# Mutating a minibinder against a serine/threonine protein phosphatase

The target is a serine/threonine protein phosphatase from Alphaproteobacteria, possibly just one domain of it.

Target sequence: MLNAKAPEGIRIYAVGDIHGRADLLDRLAQRIGADLAASPVKEAMTVFVGDYVDRGVDSRGVLERLARAEFPTRIVALRGNHEEAMLRFLDDATALPQWVMFGGLMTLVSYGVDPGAQMRRGGAQAVQAAFLAHFPESHRRFLEATAYCAEYGDYFFCHAGVRPHVPLEQQDPGDLMWIRYEFLEYKGDFGKVVVHGHTPHTKAENLANRINVDTHAFRSGVLTAVALEGEERRFIDTAH

Starting binder sequence: DIMRFLVERFMDFLDNIDFDDEDAIKYIREFIDKLKKYIKDNGLENEDLDDLFEFFLEMVEEMYKERRRYFR

In silico complex, binder last:
Amino acid sequence: MLNAKAPEGIRIYAVGDIHGRADLLDRLAQRIGADLAASPVKEAMTVFVGDYVDRGVDSRGVLERLARAEFPTRIVALRGNHEEAMLRFLDDATALPQWVMFGGLMTLVSYGVDPGAQMRRGGAQAVQAAFLAHFPESHRRFLEATAYCAEYGDYFFCHAGVRPHVPLEQQDPGDLMWIRYEFLEYKGDFGKVVVHGHTPHTKAENLANRINVDTHAFRSGVLTAVALEGEERRFIDTAH
Amino acid sequence: DIMRFLVERFMDFLDNIDFDDEDAIKYIREFIDKLKKYIKDNGLENEDLDDLFEFFLEMVEEMYKERRRYFR
Repeated sequence: MLNAKAPEGIRIYAVGDIHGRADLLDRLAQRIGADLAASPVKEAMTVFVGDYVDRGVDSRGVLERLARAEFPTRIVALRGNHEEAMLRFLDDATALPQWVMFGGLMTLVSYGVDPGAQMRRGGAQAVQAAFLAHFPESHRRFLEATAYCAEYGDYFFCHAGVRPHVPLEQQDPGDLMWIRYEFLEYKGDFGKVVVHGHTPHTKAENLANRINVDTHAFRSGVLTAVALEGEERRFIDTAH
Repeated sequence: DIMRFLVERFMDFLDNIDFDDEDAIKYIREFIDKLKKYIKDNGLENEDLDDLFEFFLEMVEEMYKERRRYFR
């Protein structure tokens, strides 16, 4: 959809996977603030596409900023597969190994949990109990309030992508959080331009049917947003 | 601080492991042994780190079982 439009009078920023890089979130917030000052707009908002936690060093810090809405615009937070895994572990201690595979050990440590000591003391249930003891209610409310998708104008926002040949209003939450190559390799029209993360690239992708804002921030040091206004698409990042 | 460092090194290593490789567990044990050696060579040994290393191995073995059951 080459002529996709944001809603009249609104600039929408969409931010890629943060993965515990609170430092990059702060830097991007400053750059979005500067962008708003240099090019004022009647209304602005920011969509975070998910994957706030795991891998990077400061997942607690990322969630604290987002839960307090410490950002130059109002925010909409979507659910990534890492948030779903974390929520599952909060409810079911046996989910610990899967969450560790996704980098959840760094999240536990960021909240002050000693996973080795807790595992020895009482297994996965002790790790879960220690995490719950350090996990603020405001952070839990933020995670539980995340949506699987959002729509604004001609843009559809989700963490991972959409399943081709399925209407956007009928997309499965599992696909919205996990899909990769079926979505990425599809060249057809989805009815809206899909703005997503989940599958990292060294540079953001700007295609006719989708925009990928995941620039592998936790390793690259480059956290990326796209600014959508009218028919314009432009990228802001933490490089330079 | 040392715990955060070890967790970071372990997670970085896991990102490069092919869990479909039948030798994946062997490579992970070898890496854990390298971390243990680093701790010993720098005089940083303590019981909490031993618990962390056992935790690393236990979780990886469980992840390997879960991957074979649920992902392939």

Every structure and effect described here comes from computer prediction, not from measurement.

## The loop ahead of helix 3

Q: If we swap in E45L/N46S, does the binder hold onto the target any differently from the starting design, our first reference?

A: Yes, it is predicted to lose hold. Neither Glu45 nor Asn46, both in a binder loop, has a lasting contact with the target, and the mutant cannot be placed reliably. The contacts do not explain the loss. We keep the reference.

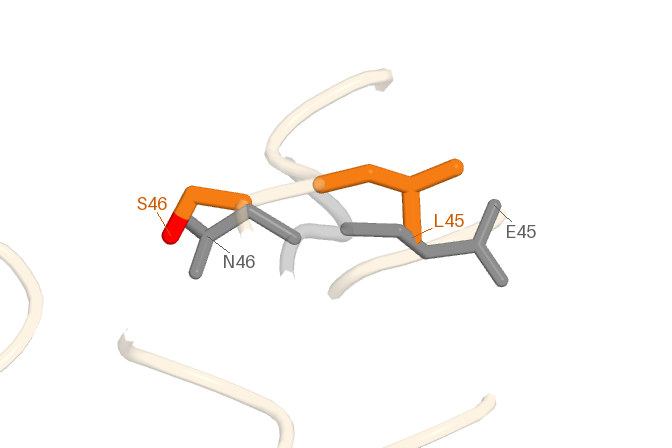
E45L/N46S, with no target residue near enough to draw; in the close-ups, old side chains are gray, new ones orange and target residues blue. Only one of the repeated predictions is pictured each time, with dashes for its possible hydrogen bonds; only those that persist from model to model count as bonds in the text.

## The contact faces of helices 1 and 3

Q: Would F10W/D51P strengthen the binder's grip?

A: No, the predicted grip weakens. The binder's Phe10, in helix 1, only grazes the target's Leu105. Its Asp51, in helix 3, rests against the target's Gly116 and forms a salt bridge with Arg120. Proline cannot supply that charge and tends to disrupt helices, a plausible cause, though the mutant's pose is uncertain and Trp10 may contribute. Neither mutation stays.

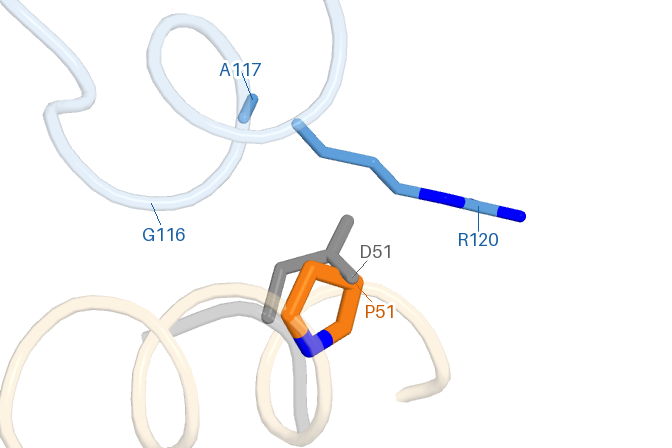
D51P, laid onto the reference pose, near the target's Gly116, Ala117 and Arg120.

Q: Does V7I/F55L strengthen or weaken the complex?

A: It weakens it, by prediction. The binder's Val7 sits against the target's Leu105, Met106 and Val109, while its Phe55 lies among Leu96, Leu105, Pro115, Gly116 and Met119. Both replacements are still hydrophobic, so shape may matter here, but no dependable pose emerges to show how. The reference stands.

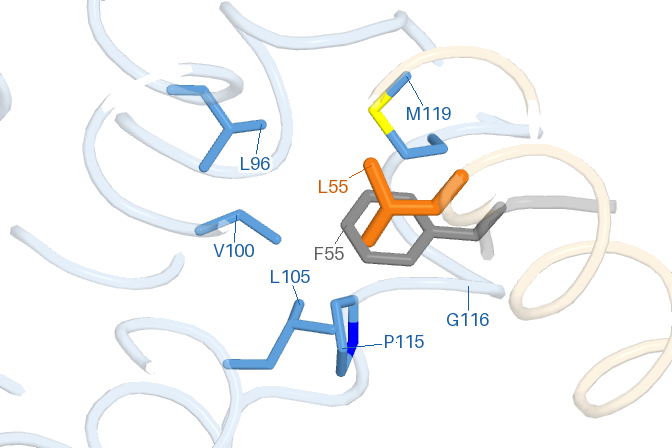
F55L among the target's Leu96, Val100, Leu105, Pro115, Gly116 and Met119.

Q: Would R4H/D15M bind more weakly than the reference, or more strongly?

A: Probably neither; the predictions are roughly equal. In helix 1, Arg4 hydrogen-bonds to the backbone of the target's Val57 and leans on Val109, and Asp15 pairs with the target's Arg219. Methionine cannot keep that salt bridge, so the contacts do not explain the tie. With the mutant's placement in doubt, we can hardly call either residue dispensable, and we keep both.

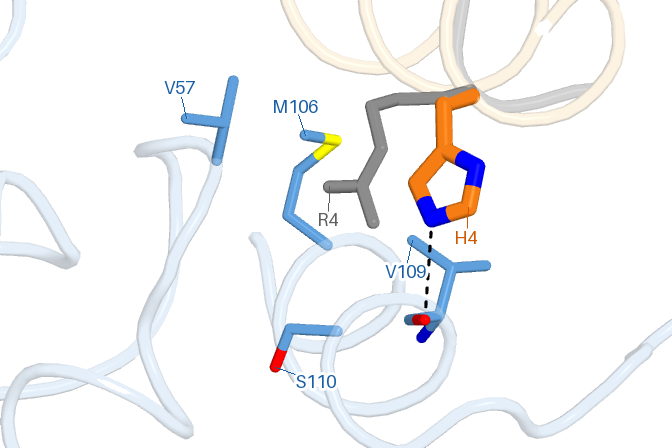
R4H beside the target's Val57, Met106, Val109 and Ser110.

Q: With L52S/F56L swapped in, does the binder's hold change?

A: Yes, the modelled hold loosens. In helix 3, Leu52 just brushes the target's Pro115 and Gly116, and Phe56 meets the target's Leu105. Both mutations remove nonpolar bulk, which could cost packing against the target or within the binder. The mutant has no clear binding position, and we set it aside.

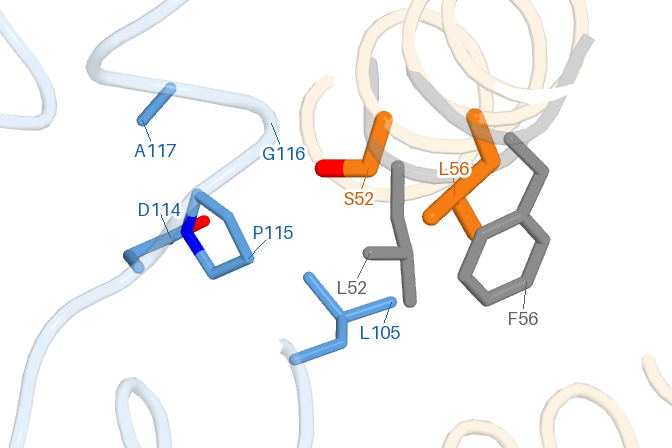
L52S/F56L, laid onto the reference pose, near the target's Leu105, Asp114, Pro115, Gly116 and Ala117.

Q: Would F19L/F55W tighten the grip?

A: No, a weaker grip is expected. The binder's Phe19, in a loop, lightly touches the target's Met101, while its Phe55 fills the hydrophobic patch around Leu96, Leu105 and Met119. Tryptophan may fit that patch poorly, as leucine may have, but the pose is unreliable and Leu19 could share the blame. The reference is unchanged.

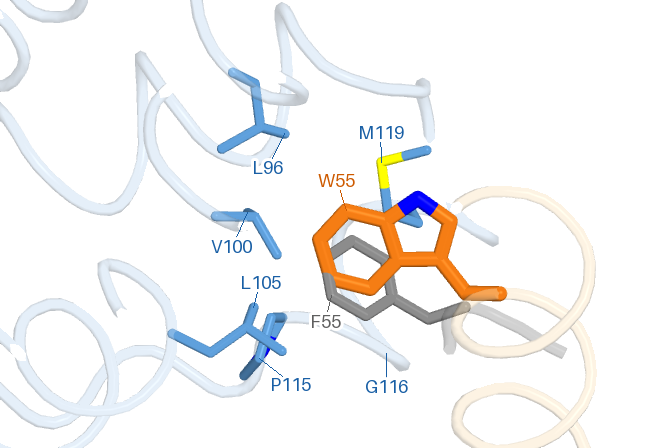
F55W among the target's Leu96, Val100, Leu105, Pro115, Gly116 and Met119.

## Around the target's Pro97 to Met106

Q: Does M11Q/E66R strengthen or weaken the complex?

A: It strengthens the predicted complex greatly. Met11, in helix 1, lies against the target's Gly103 and Leu105. Gln11 keeps that packing, adds Met106, and hydrogen-bonds to the backbone of Val100, Gly104 and Leu105. Glutamine has roughly methionine's reach, but its amide can satisfy exposed backbone groups.

In helix 3, Glu66 has no regular partner, whereas Arg66 hydrogen-bonds to the backbone of the target's Thr94 and rests on Pro97. Elsewhere, the binder's Glu58 picks up the target's Met119, and its Arg4 leaves Val109. The new hydrogen bonds plausibly explain the gain, though we cannot divide the credit. This mutant becomes the reference.

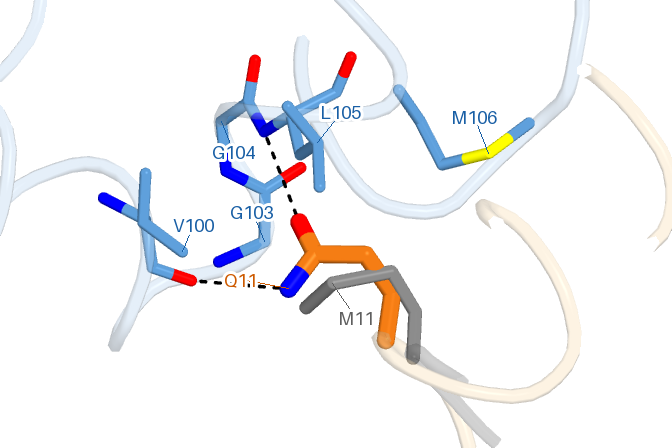
M11Q beside the target's Val100, Gly103, Gly104, Leu105 and Met106.

Q: Would E8M/F10E bind more weakly than this new reference, or more strongly?

A: Much more weakly, the prediction says. In helix 1, Glu8 lies against the target's Met106, and Phe10 skims Val100 and Leu105. Glu10 would put a charge beside those nonpolar side chains and might also unsettle the binder's core. With no trustworthy pose, and Met8 arriving too, that remains an inference. We drop both mutations.

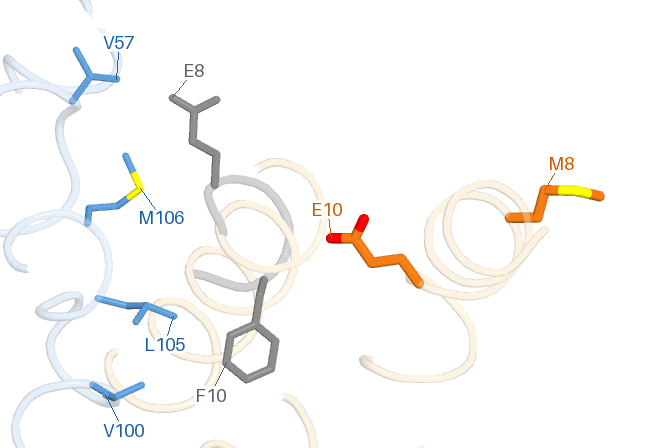
E8M/F10E, laid onto the reference pose, near the target's Val57, Val100, Leu105 and Met106.

Q: If we swap in V7L/E62D, does the binder hold on any differently?

A: Yes, it loses hold in the model. The binder's Leu7 meets the same target residues as Val7, namely Leu105, Met106 and Val109, and its Asp62 meets Pro97 as Glu62 does. Yet the binder's Met3, Glu8 and Phe56 lose their contacts, while Arg4, Gln11 and Leu14 gain others. The larger Leu7 or shorter Asp62 may shift how the helices sit. The reference stays.

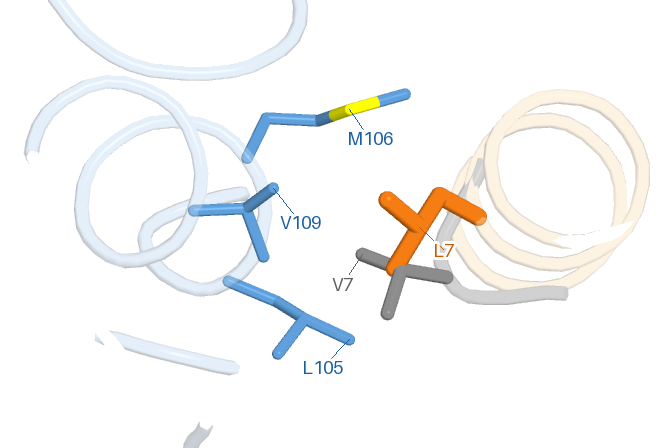
V7L against the target's Leu105, Met106 and Val109.

## Around the target's Asp114 to Gly116

Q: Would M3N/L52W strengthen the grip?

A: No, the computed grip is far weaker. The binder's Met3, early in helix 1, touches the target's Asp114, and its Leu52 sits at the fringe of Pro115 and Gly116. Asparagine gives up nonpolar surface, and tryptophan may crowd this stretch of the target, but the mutant finds no convincing pose to confirm either idea. We leave it behind.

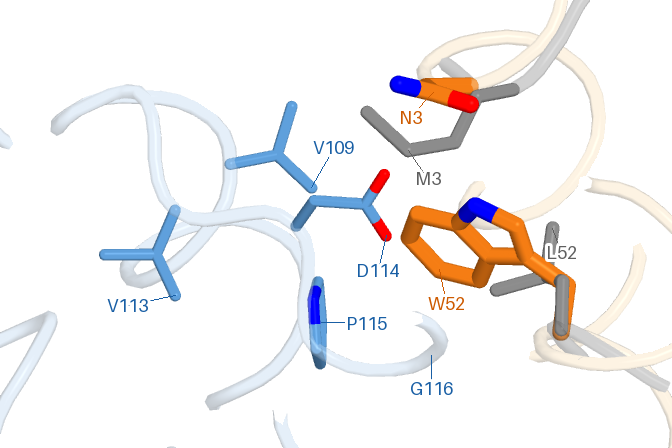
M3N/L52W near the target's Val109, Val113, Asp114, Pro115 and Gly116.

Q: Does M3R/F55W strengthen or weaken the complex?

A: It is predicted to weaken it sharply. Arginine in place of the binder's Met3 could in principle pair with the target's Asp114, but the mutant's placement is too uncertain to show this. Tryptophan again replaces the binder's Phe55 in the patch around the target's Leu105 and Met119. Its presence in both losing combinations casts suspicion on it without isolating it. Neither mutation is kept.

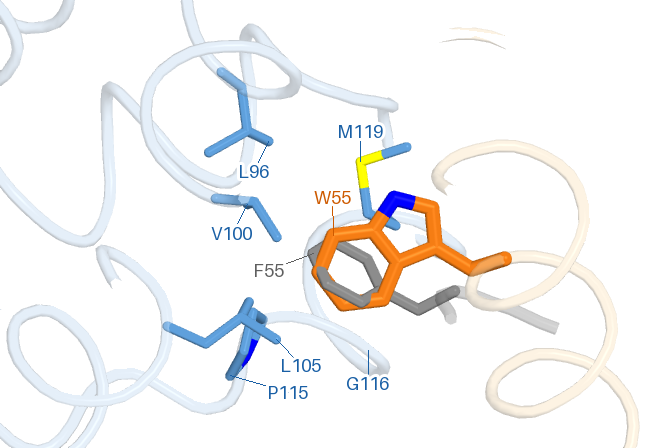
F55W with the target's Leu96, Val100, Leu105, Pro115, Gly116 and Met119.

## The charged rim

Q: Would E8Q bind more weakly than the reference, or more strongly?

A: Probably neither; predicted binding is about equal. The binder's Gln8 keeps Glu8's contact with the target's Met106 and adds a hydrogen bond to the backbone of Arg55. The binder's Arg4 also regains Val109, and its Gln11 bonds to the Gly103 backbone. The charge at position 8 seems unnecessary, and extra contacts need not bring a gain. We stay with Glu8.

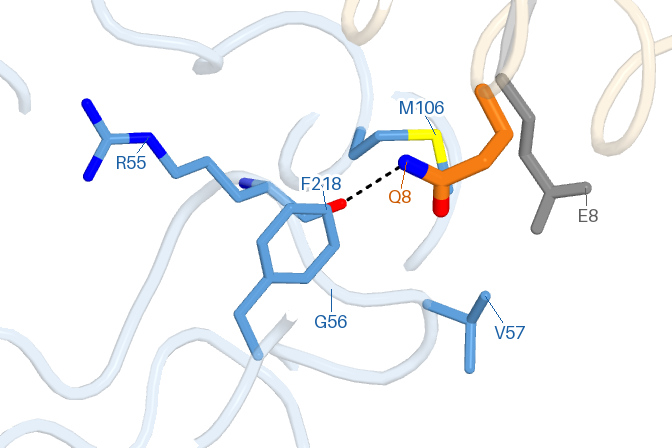
E8Q near the target's Arg55, Gly56, Val57, Met106 and Phe218.

Q: With D51W/F55V swapped in, is the hold any different?

A: Yes, the binder is expected to lose much of its hold. Trp51 cannot reproduce Asp51's salt bridge with the target's Arg120, and Val55 is probably too short to span the target's Leu96, Leu105 and Met119 as Phe55 does. Either could be costly, and the pose is unresolved. The reference remains.

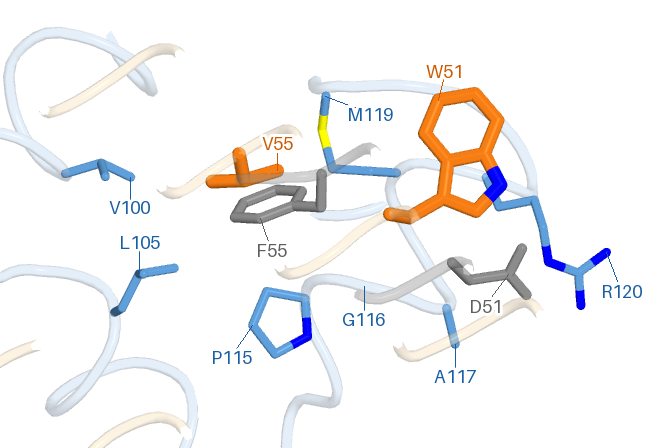
D51W/F55V near the target's Val100, Leu105, Pro115, Gly116, Ala117, Met119 and Arg120.

Q: Would D15A strengthen the grip?

A: No, it weakens the predicted grip. In the reference, the binder's Asp15 forms salt bridges with the target's Arg55 and Arg219, while Ala15 has no lasting contact. The binder's Gln11 and Leu14 gain contacts, and its Val7 loses Val109. This lone mutation suggests that the acid helps here, although the earlier R4H/D15M tie, with its doubtful pose, warns against calling it essential. We keep Asp15.

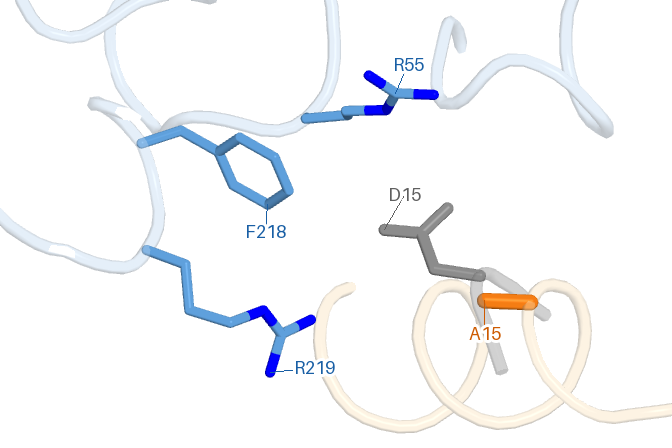
D15A facing the target's Arg55, Phe218 and Arg219.

Q: Does D48R strengthen or weaken the complex?

A: It strengthens it greatly in the prediction. Asp48, in helix 3, has no stable contact in the reference, and in the starting design it sits near the like charge of the target's Asp114. Arg48 forms a salt bridge with that aspartate, so the reversal plausibly trades repulsion for attraction. The binder's Gln11 and Leu14 gain contacts, while its Met3, Val7 and Phe56 lose Asp114, Val109 and Leu105, respectively. This mutant is now the reference.

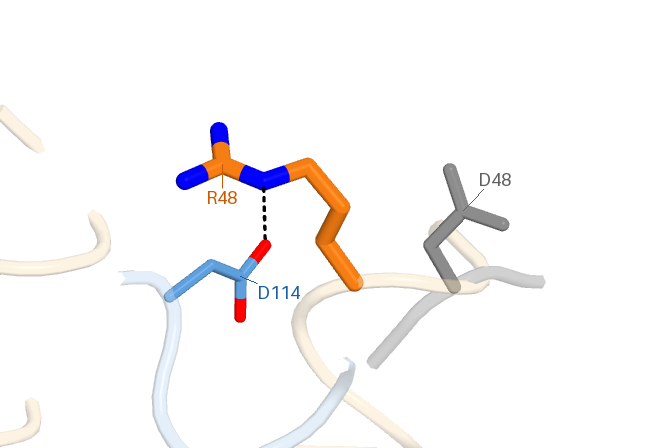
D48R beside the target's Asp114.

## Along helix 1

Q: Would M3I/R4V bind more weakly than the reference, or more strongly?

A: More strongly, going by the model. The binder's Met3 now lacks a consistent partner, whereas Ile3 settles on the target's Val109. Its Arg4 touches the target's Val57, whereas Val4 meets Met106. Compact, branched side chains seem to suit this nonpolar surface, though neither is tested alone. The binder's Phe56 recovers Leu105, while its Gln11 leaves Arg55 and its Phe55 leaves Gly116. We carry both mutations into the reference.

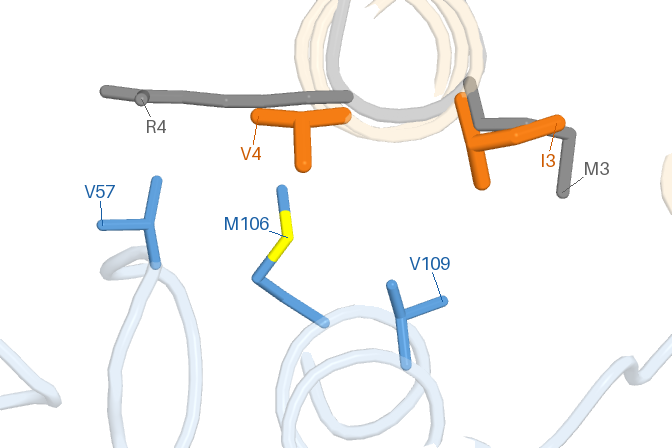
M3I/R4V near the target's Val57, Met106 and Val109.

Q: If we swap in L14F/K37Q, does the binder hold on any differently?

A: Yes, its predicted hold slackens. The binder's Phe14 meets the target's Val100 and Met101 just as Leu14 does, and position 37, in helix 2, makes no steady contact as lysine or glutamine. The binder's Phe55 even regains Gly116. These contacts leave the loss unexplained, and we retain the reference.

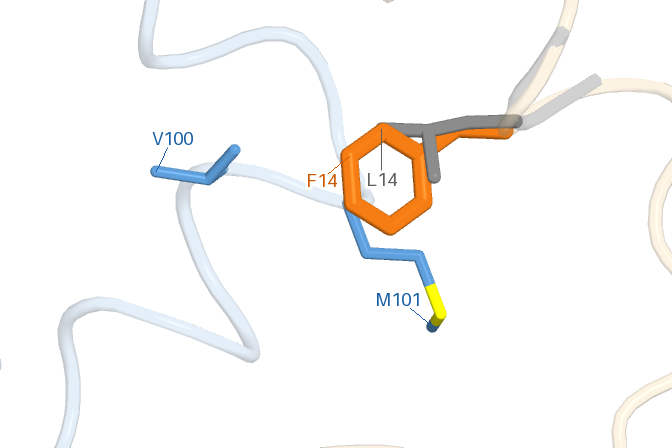
L14F against the target's Val100 and Met101.

## The interface as a whole

The best design carries M3I/R4V/M11Q/D48R/E66R. It is predicted to bind far better than the start, with a confidently modelled interface.

Final binder sequence: DIIVFLVERFQDFLDNIDFDDEDAIKYIREFIDKLKKYIKDNGLENERLDDLFEFFLEMVEEMYKRRRRYFR

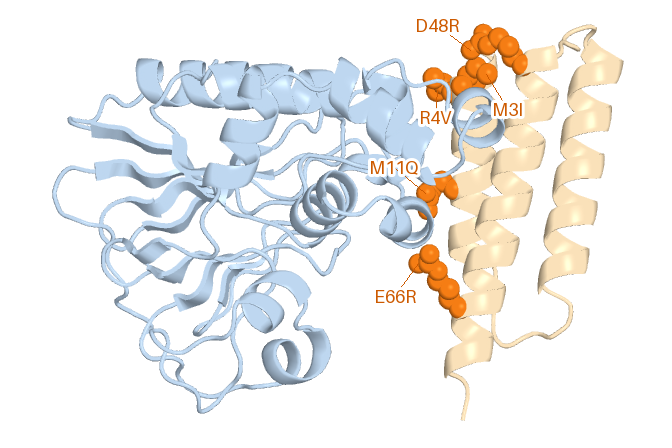
The final complex, with the target pale blue, the binder pale orange and the side chains that differ from the start as orange spheres.

The predictions favor a closely fitted hydrophobic center. In the binder's helix 3, Phe55, Phe56, Met59 and Met63 together cover the target's Leu96, Pro97, Val100, Met101, Leu105, Pro115 and Met119. In helix 1, compact nonpolar residues at 3, 4 and 7 cover Leu105, Met106 and Val109, with Phe10 on Leu105 and Leu14 on Val100 and Met101.

They also favor side chains that hydrogen-bond to the target's backbone: Gln11, bonded to Gly103 in the final model, and Arg66, bonded to Thr94. Around the rim they favor opposite charges, with the binder's Arg48 facing Asp114, its Asp51 facing Arg120, and its Asp12 and Asp15 facing Arg219.

They disfavor an acid at binder position 48 and alanine at 15. More tentatively, since these mutations only come in pairs, they disfavor resizing the binder's Val7, Leu14, Leu52 or Phe55, putting a charge at position 10, or giving up Asp51.